User: The target is a nucleotide-binding universal stress protein of the UspA family from Helcobacillus massiliensis, and the binder is a nanobody, numbered sequentially along its chain.

Target: MAVVAAYAPGEQGDAALRAAVREAHQRQSDLVIISHAYHHPDHGLTHAERAEATRALHRIAAGFSPEIRRYLESLELVIDESSDINVGDRLNEIAERRGAELLIVGLRRKSLTGKLNLGQAVRKLILGAPCPVLVVKPDEVSAA

Starting design: EVQLVESGGGLVQAGGSLRLSCVASGITTNFKFAAWYRQPPGNERDWVATIYKSNTFYADSVKGRFTVSRDNAKNTLYLQMNSLEPEDTATYYCWDVPGAIWGQGTLVTVSS

Here is the predicted structure of the unmutated complex.
């Protein structure tokens, strides 16, 4: 059984990864990260894009306890990928294939209104998920 | 306390090669999850390469020219840089996940 996180670059991706690491650690489960970049449907992910989730884990590591940081070093991390234009359906297919017990996805704020937005891909992901879905809000912009 | 010390930087002509080293003072890290970054003069720190257990990852700008590796016996992280270009000029840093610390940096200058 695995905790599965949907990752794309940005604050929403980092929020999803933070939650996924904490959940996987608490559950003592595998962690599968699905890196997606649907803007490259014909060419797949570049080498740097394939590294984006690992880079994000590296970047956010300072915010974890020493125990969780050591867990990250020992973790059997699986990074899978999707360049499919129908990313929500593809994420659900991968989550089912990987035996997900929890699927984690971050929400994006609309720049014009500041409101949280589910989007079509997240709606499809929630409706079709083979397991519970944890939807994570982005970090507060004005935290102090 | 763990400290990271980079070395091997210097002045090199375009097309040349350098090998950077990163050593930990102390024995609490083995570089299983570590990275190289670089900071060009007057710019932000950019990701260069990551090693995670047996996997390596590279920025597109250095793929095929740079190789990250680890020597477990010497507890040393390496960055082999080949076919250097003036755009590679930067201070290079190593970063280690378990310690969540940066090294002090080593300057690489590539002349045309």
């Amino acid at each position: 059984m695995a905790v599965v996180a949907a990752y794309a670059p940005g604050e929403q991706g980092d929020a999803a990864l933070r939650a996924a690491v904490r959940e996987a650690h608490q559950r003592q489960s595998d962690l599968v990260i699905i890196s997606h970049a649907y803007h490259h449907p014909d060419h797949g992910l570049t080498h740097a894009e394939r590294a984006e989730a690992t880079r994000a884990l590296h970047r956010i590591a300072a915010g974890f306890s020493p125990e969780i940081r050591r867990y990250l070093e020992s973790l059997e991390l699986v990074i899978d990928e999707s360049s499919d234009i129908n990313v929500g359906d593809r994420l659900n297919e991968i989550a089912e294939r990987r035996g997900a017990e929890l699927l984690i996805v971050g929400l994006r704020r609309k720049s014009l209104t500041g409101k949280l937005n589910l989007g079509q891909a997240v709606r499809k992901l929630i409706l079709g998920a083979p397991c519970p879905v944890l939807v994570v809000k982005p970090d507060e912009v004005s935290a102090a | 306390e763990v400290q990271l010390v980079e070395s091997g930087g210097g002045l090199v002509q375009a097309g040349g090669s350098l090998r950077l080293s990163c050593v930990a003072s102390g024995i609490t890290t083995n570089f299983k999850f570590a990275a190289w970054y670089r900071q060009p003069p007057g710019n932000e720190r950019d990701w260069v390469a990551t090693i995670y257990k047996s996997n390596t990852f590279y920025a597109d700008s250095v793929k095929g020219r740079f190789t990250v590796s680890r020597d477990n016996a010497k507890n040393t992280l390496y960055l082999q840089m080949n076919s250097l270009e003036p755009e590679d000029t930067a201070t290079y840093y190593c970063w280690d996940v378990p310690g969540a610390i940066w090294g002090q940096g080593t300057l690489v200058t590539v002349s045309s």

How does the nanobody sit?

Reply: All structures and outcomes here come from computation, not experiment. In CDR1, Phe33 rests against target Thr54 and Leu57. In CDR2, Tyr52 hydrogen-bonds to the backbone of target Leu75, and Lys53 forms a salt bridge with target Glu76. In CDR3, Trp95 meets target His58, while Pro98 and Ala100 lie by target Arg69. Framework Trp47 covers target Ala48, Ala51 and Arg55.

User: Does A35Q make the nanobody bind better?

Reply: No, it is predicted to bind worse. Ala35 in CDR1 only grazes target His58, and with glutamine no reliable binding arrangement emerges. There may be little room for a longer side chain.

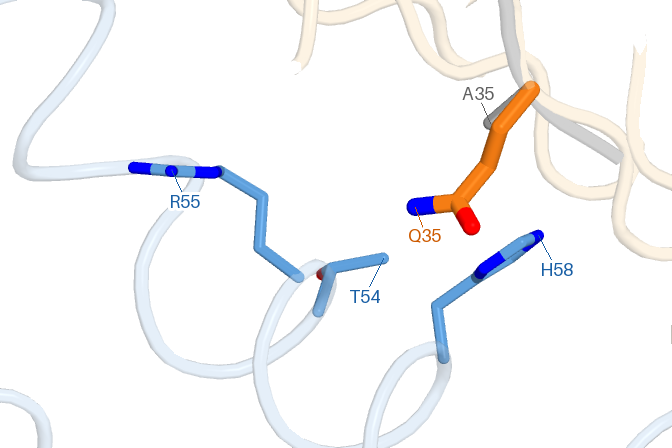
A35Q is overlaid on the earlier pose near target Thr54, Arg55 and His58, with the old side chain gray, the new one orange and target residues blue. Dashes in these pictures mark polar contacts in a single prediction; the description keeps to bonds found in a majority of the models.

User: What happens to binding with F33S?

Reply: Predicted binding deteriorates. Phe33 covers target Thr54 and Leu57, whereas the serine variant has no dependable pose. A small polar group probably leaves that surface unfilled.

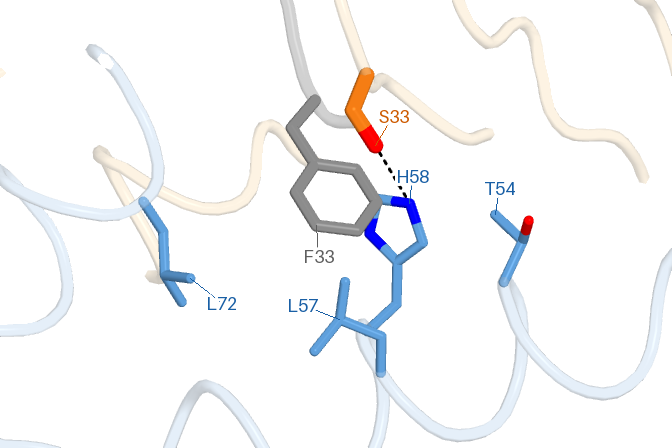
F33S is shown with target Thr54, Leu57, His58 and Leu72.

User: Would you expect F33N with A100Y to loosen the hold?

Reply: Yes, the modelled hold loosens. The mutations replace the ring against target Thr54 and Leu57 and add bulk beside target Arg69. The placement becomes uncertain, and either could be responsible.

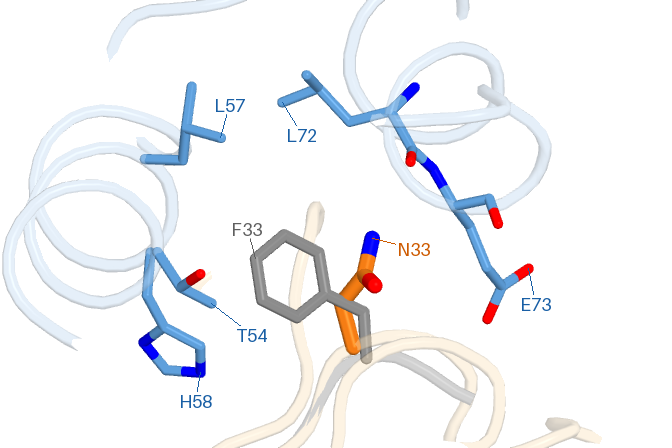
F33N is overlaid on the earlier pose near target Thr54, Leu57 and His58.

User: If the binder carried Y58E and A100N, would binding get stronger?

Reply: No, it would be expected to weaken. Tyr58 in CDR2 lies against target His47 and hydrogen-bonds to it through its own backbone, while Ala100 touches target Arg69. Losing nonpolar surface at either site might explain why this variant finds no clear position.

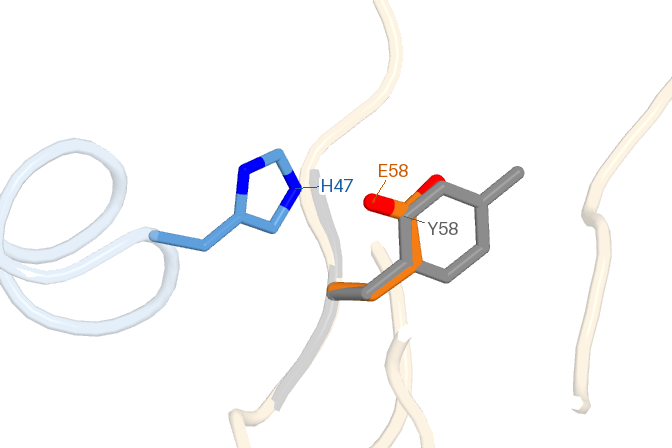
Y58E is overlaid on the earlier pose beside target His47.

User: Is the A35V variant worse than the incumbent?

Reply: Yes, it is predicted to be worse. Valine replaces the alanine brushing target His58, and the complex is no longer modelled convincingly. Since polar and nonpolar replacements both fare poorly, size looks like the problem.

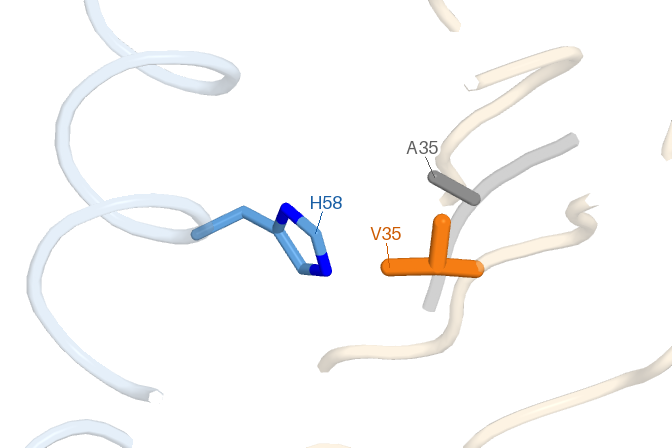
A35V is shown beside target His58.

User: Does V97Q disrupt association?

Reply: Yes, computed association is disrupted. Val97 in CDR3 makes only glancing contact with target His58 and Arg69, and the glutamine variant cannot be placed with confidence. Such faint contacts hardly explain the loss, though valine may help shape the loop.

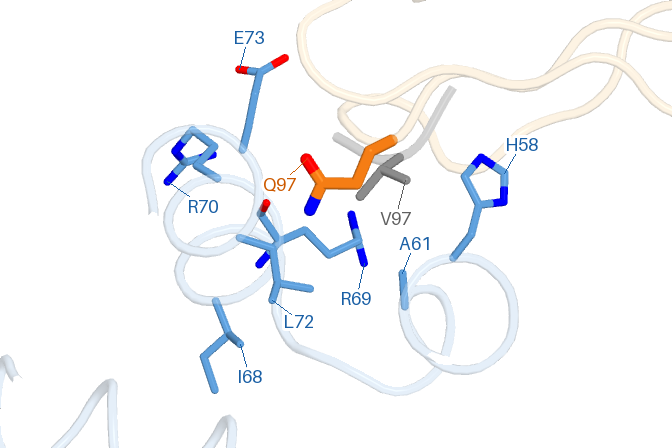
V97Q is overlaid on the earlier pose near target His58, Arg69 and Leu72.

User: Do W95Q and P98Q together improve binding?

Reply: No, predicted binding drops. Trp95 leans on target His58, and Pro98 touches target Glu73 while its backbone hydrogen-bonds to target Arg69. Flexible, polar glutamines yield no trustworthy pose, but their separate effects are unknown.

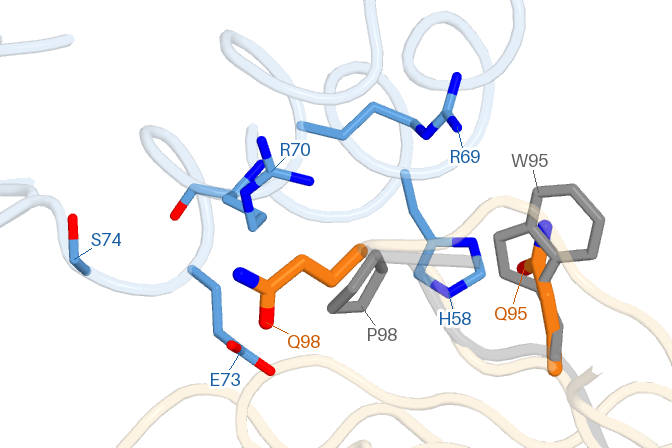
W95Q and P98Q are overlaid on the earlier pose near target His58, Arg69 and Glu73.

User: What happens when the binder carries Y52H?

Reply: Predicted binding improves, and this design becomes the incumbent. Tyr52 hydrogen-bonds to the backbone of target Leu75 and touches target Leu77. Histidine keeps that bond, adds one to the backbone of target Leu72, and nestles against Leu75. Its smaller ring, with nitrogens able to donate hydrogen bonds, seems to suit the exposed backbone where the target helix ends.

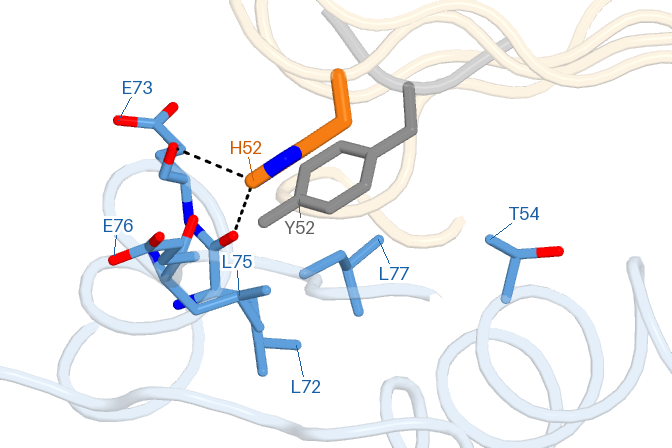
Y52H is shown with target Leu72, Leu75 and Leu77.

User: Would you expect F33Y to loosen this new incumbent's hold?

Reply: Yes, the predicted hold loosens greatly. Phe33 now sits against target Leu57 and Leu72, and tyrosine leaves the pose unresolved. In this design, the added hydroxyl may be buried without a suitable partner.

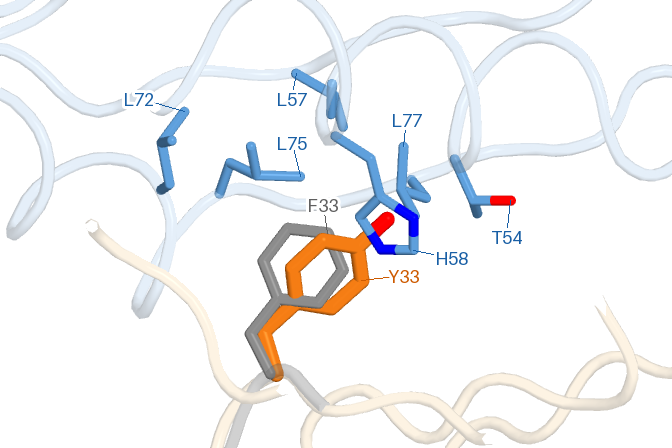
F33Y is overlaid on the earlier pose near target Leu57, His58 and Leu72.

User: Would W95H with G99Y strengthen binding?

Reply: No, it is expected to weaken. Where Gly99 only skims target Arg69, tyrosine rests on target Arg70, but His95 lacks the steady contact Trp95 makes with target His58. That loss may outweigh the gain, although neither mutation is tested alone.

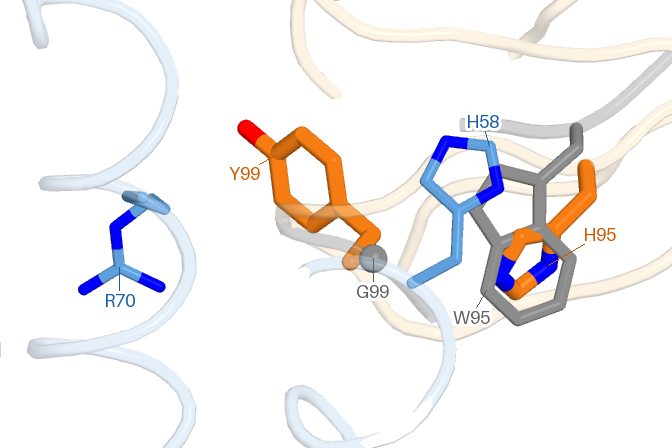
W95H and G99Y are shown with target His58 and Arg70.

User: Is the design with K32D and F33L worse than the incumbent?

Reply: Yes, far worse in the prediction, with no settled pose. Lys32 in CDR1 lies against target Glu73, where aspartate would bring like charges together. Leucine also offers target Leu57 and Leu72 less surface than Phe33 does. Either could contribute.

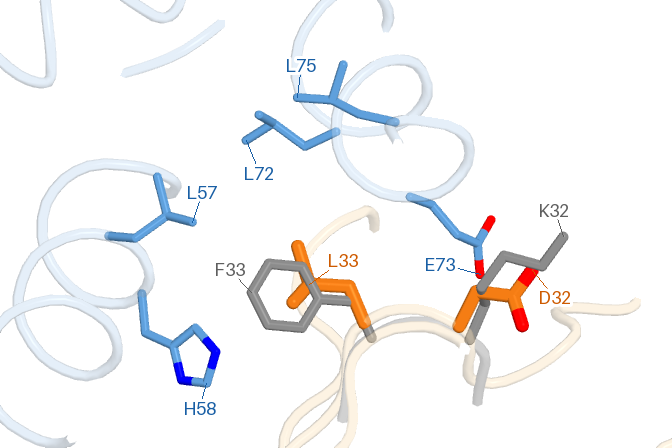
K32D and F33L are shown with target Leu57, Leu72 and Glu73.

User: Does F57P disrupt association?

Reply: Yes, modelled association suffers. Phe57 in CDR2 touches target Thr54, Leu77 and Ile79, while the proline variant's placement is doubtful. Proline removes the aromatic ring and may distort the binder's backbone.

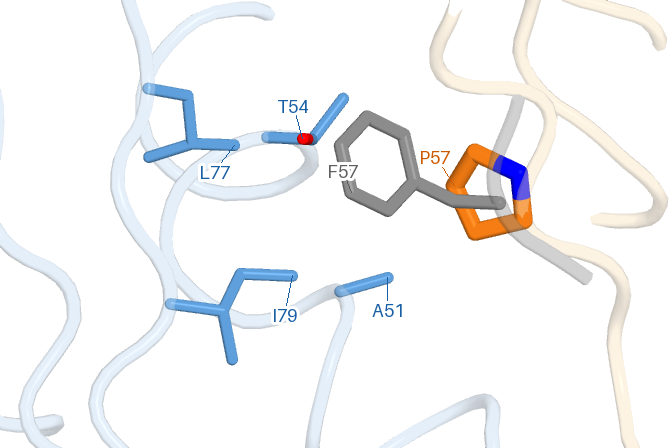
F57P is shown with target Thr54, Leu77 and Ile79.

User: Does N55Y make it bind better?

Reply: No, it is predicted to bind worse. Asn55 in CDR2 has no lasting target contact, and tyrosine just brushes target Leu77. Binder Tyr58 also regains its backbone hydrogen bond to target His47, so the contacts do not explain the decline.

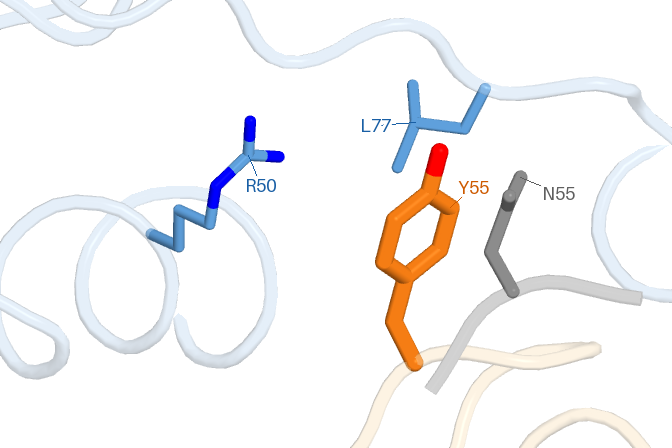
N55Y is shown with target Arg50 and Leu77.

User: What happens to binding with P98L and A100V?

Reply: Predicted binding improves greatly, and both mutations join Y52H in the incumbent. Leu98 gives up proline's backbone hydrogen bond to target Arg69 and its contact with target Glu73, and lies along target Arg69 and Arg70. Val100 keeps alanine's contact with Arg69 but loses target Ala62.

Nearby, binder Val97 now rests on Arg69 and hydrogen-bonds to it through its backbone, and binder Trp95 gains a hydrogen bond to target His58. CDR3 appears to reseat, with nonpolar side chains against the arginines' hydrocarbon stems. The credit belongs to the pair.

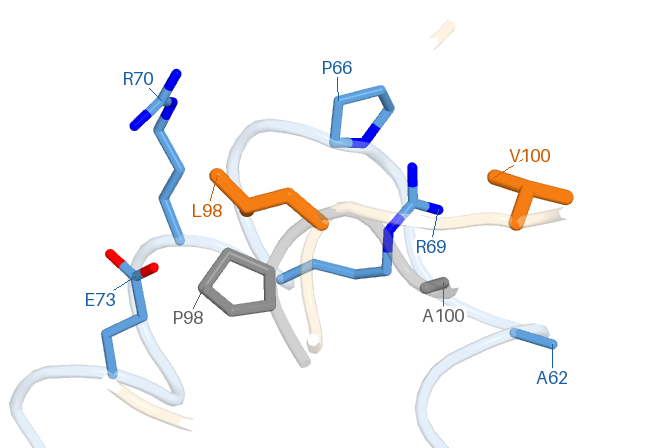
P98L and A100V are shown with target Ala62, Arg69, Arg70 and Glu73.

User: Would you expect F33Y to loosen the hold in this background?

Reply: No, it is predicted to tighten it, and Tyr33 is carried forward. Phe33 touches target Thr54, Leu57, Leu72 and Glu73. Tyrosine keeps the latter two, reaches target Leu77, and both touches and hydrogen-bonds to target His58. Binder Asp46 gains a salt bridge with target Arg55, while binder Lys53 loses a hydrogen bond to the backbone of target Leu75.

This same mutation is strongly unfavorable before P98L and A100V, so the altered CDR3 plausibly lets the hydroxyl find its partner.

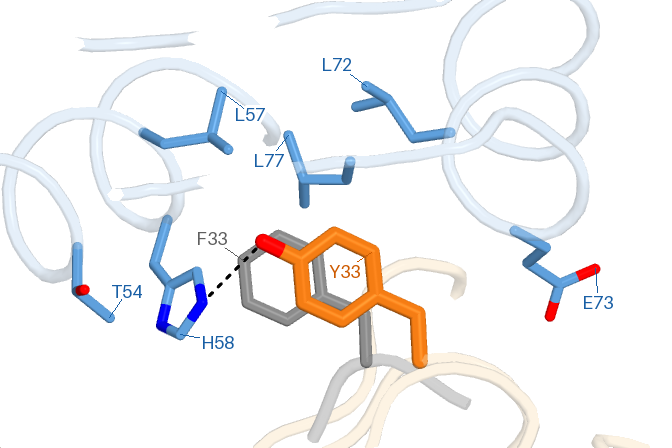
F33Y is shown with target His58, Leu72, Glu73 and Leu77.

User: If it carried Y33R and L98F, would binding get stronger?

Reply: No, computed binding weakens sharply, and no credible pose remains. Arginine replaces the ring fitted among target His58, Leu72 and Leu77, potentially burying a charge. Phenylalanine may be too bulky for Leu98's place along target Arg69, Arg70 and Glu73. Their effects cannot be separated.

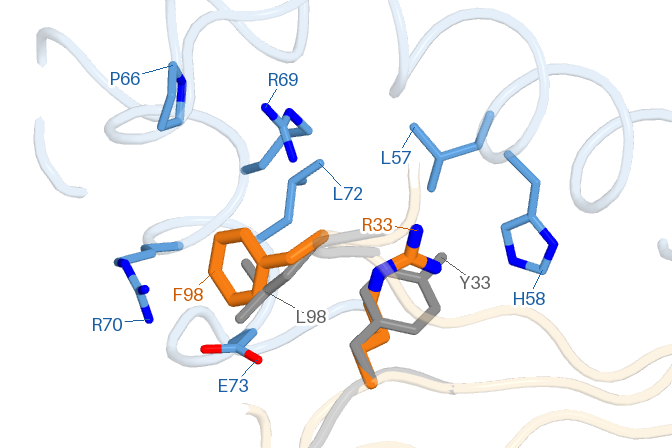
Y33R and L98F are overlaid on the earlier pose near target His58, Arg69, Arg70 and Leu72.

User: Is the variant with F31M and V97F worse than the incumbent?

Reply: Yes, it is predicted to be worse. Position 31 in CDR1 makes no steady target contact with either residue. Phe97 keeps valine's contacts with target Arg69 and Leu72 but trades target Glu73 for Ala61. Binder Trp95 and Val100 also reach target Ala61, so the contacts offer no clear cause.

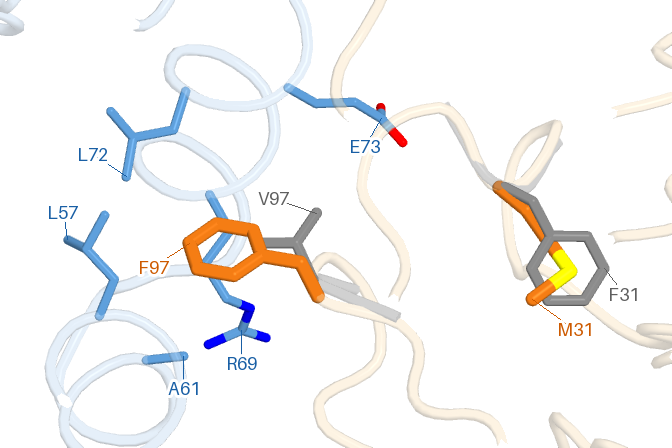
F31M and V97F are shown with target Ala61, Arg69, Leu72 and Glu73.

User: Does F57Y with V97F disrupt association?

Reply: Yes, predicted association is poorer. Phe57 has no persistent target contact in the incumbent, whereas tyrosine reaches target His47, Arg50 and Ile79. Phe97 leaves target Arg69 and Glu73 for Leu57 and Leu75, staying on Leu72, while binder Tyr33 loses target Leu72. The large ring may crowd Tyr33, though V97F is never tested alone.

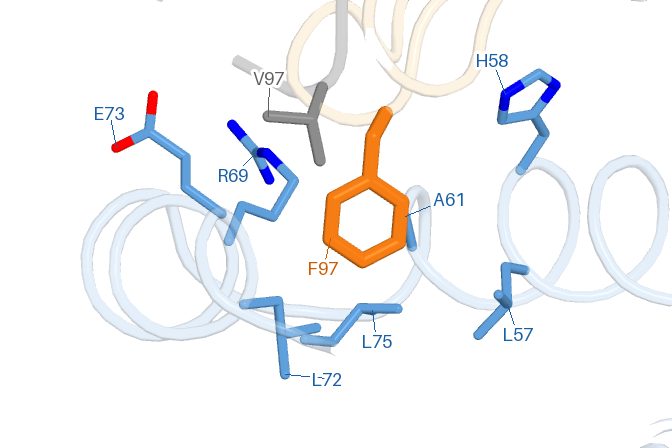
V97F is shown with target Leu57, Arg69, Leu72 and Leu75.

User: Which design is best overall?

Reply: The one with F33Y, Y52H, P98L and A100V. It is predicted to bind far better than the start, with a confidently modelled interface.

Final design: EVQLVESGGGLVQAGGSLRLSCVASGITTNFKYAAWYRQPPGNERDWVATIHKSNTFYADSVKGRFTVSRDNAKNTLYLQMNSLEPEDTATYYCWDVLGVIWGQGTLVTVSS

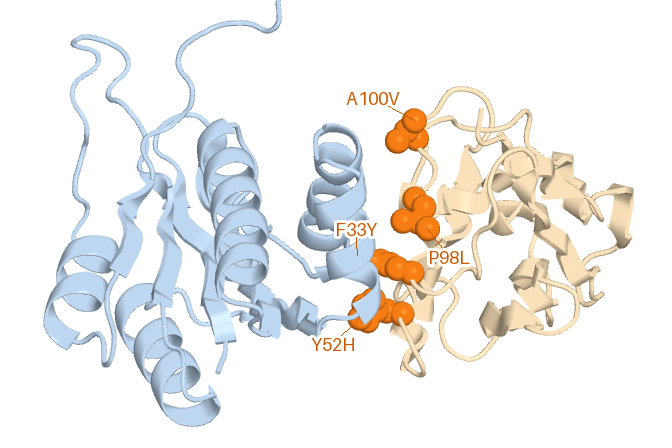
The final complex is shown with the target pale blue, the binder pale orange and the side chains that differ from the start as orange spheres.

User: What does this target want from a binder?

Reply: The predictions favor an aromatic ring at binder position 33, with tyrosine preferred only once CDR3 carries Leu98 and Val100. Tyr33, framework Tyr37 and Trp95 then surround target His58, with the tyrosines hydrogen-bonding to it. Position 52 favors a compact hydrogen-bond donor facing the backbone around target Leu72. Medium-sized nonpolar side chains at 97 and 98 suit target Arg69 and Arg70, with Val100 by target Ala62. Binder Asp46 and Lys53 complement target Arg55 and Glu76.

They disfavor enlarging Ala35, serine at 33, tyrosine at 55, proline at 57 and glutamine at 97. Replacing Trp95, or introducing arginine at 33, aspartate at 32 or phenylalanine at 97, also looks risky, though that evidence comes only from paired mutations. Added contacts alone do not ensure better predicted binding, and a mutation's value can reverse when a neighboring loop changes.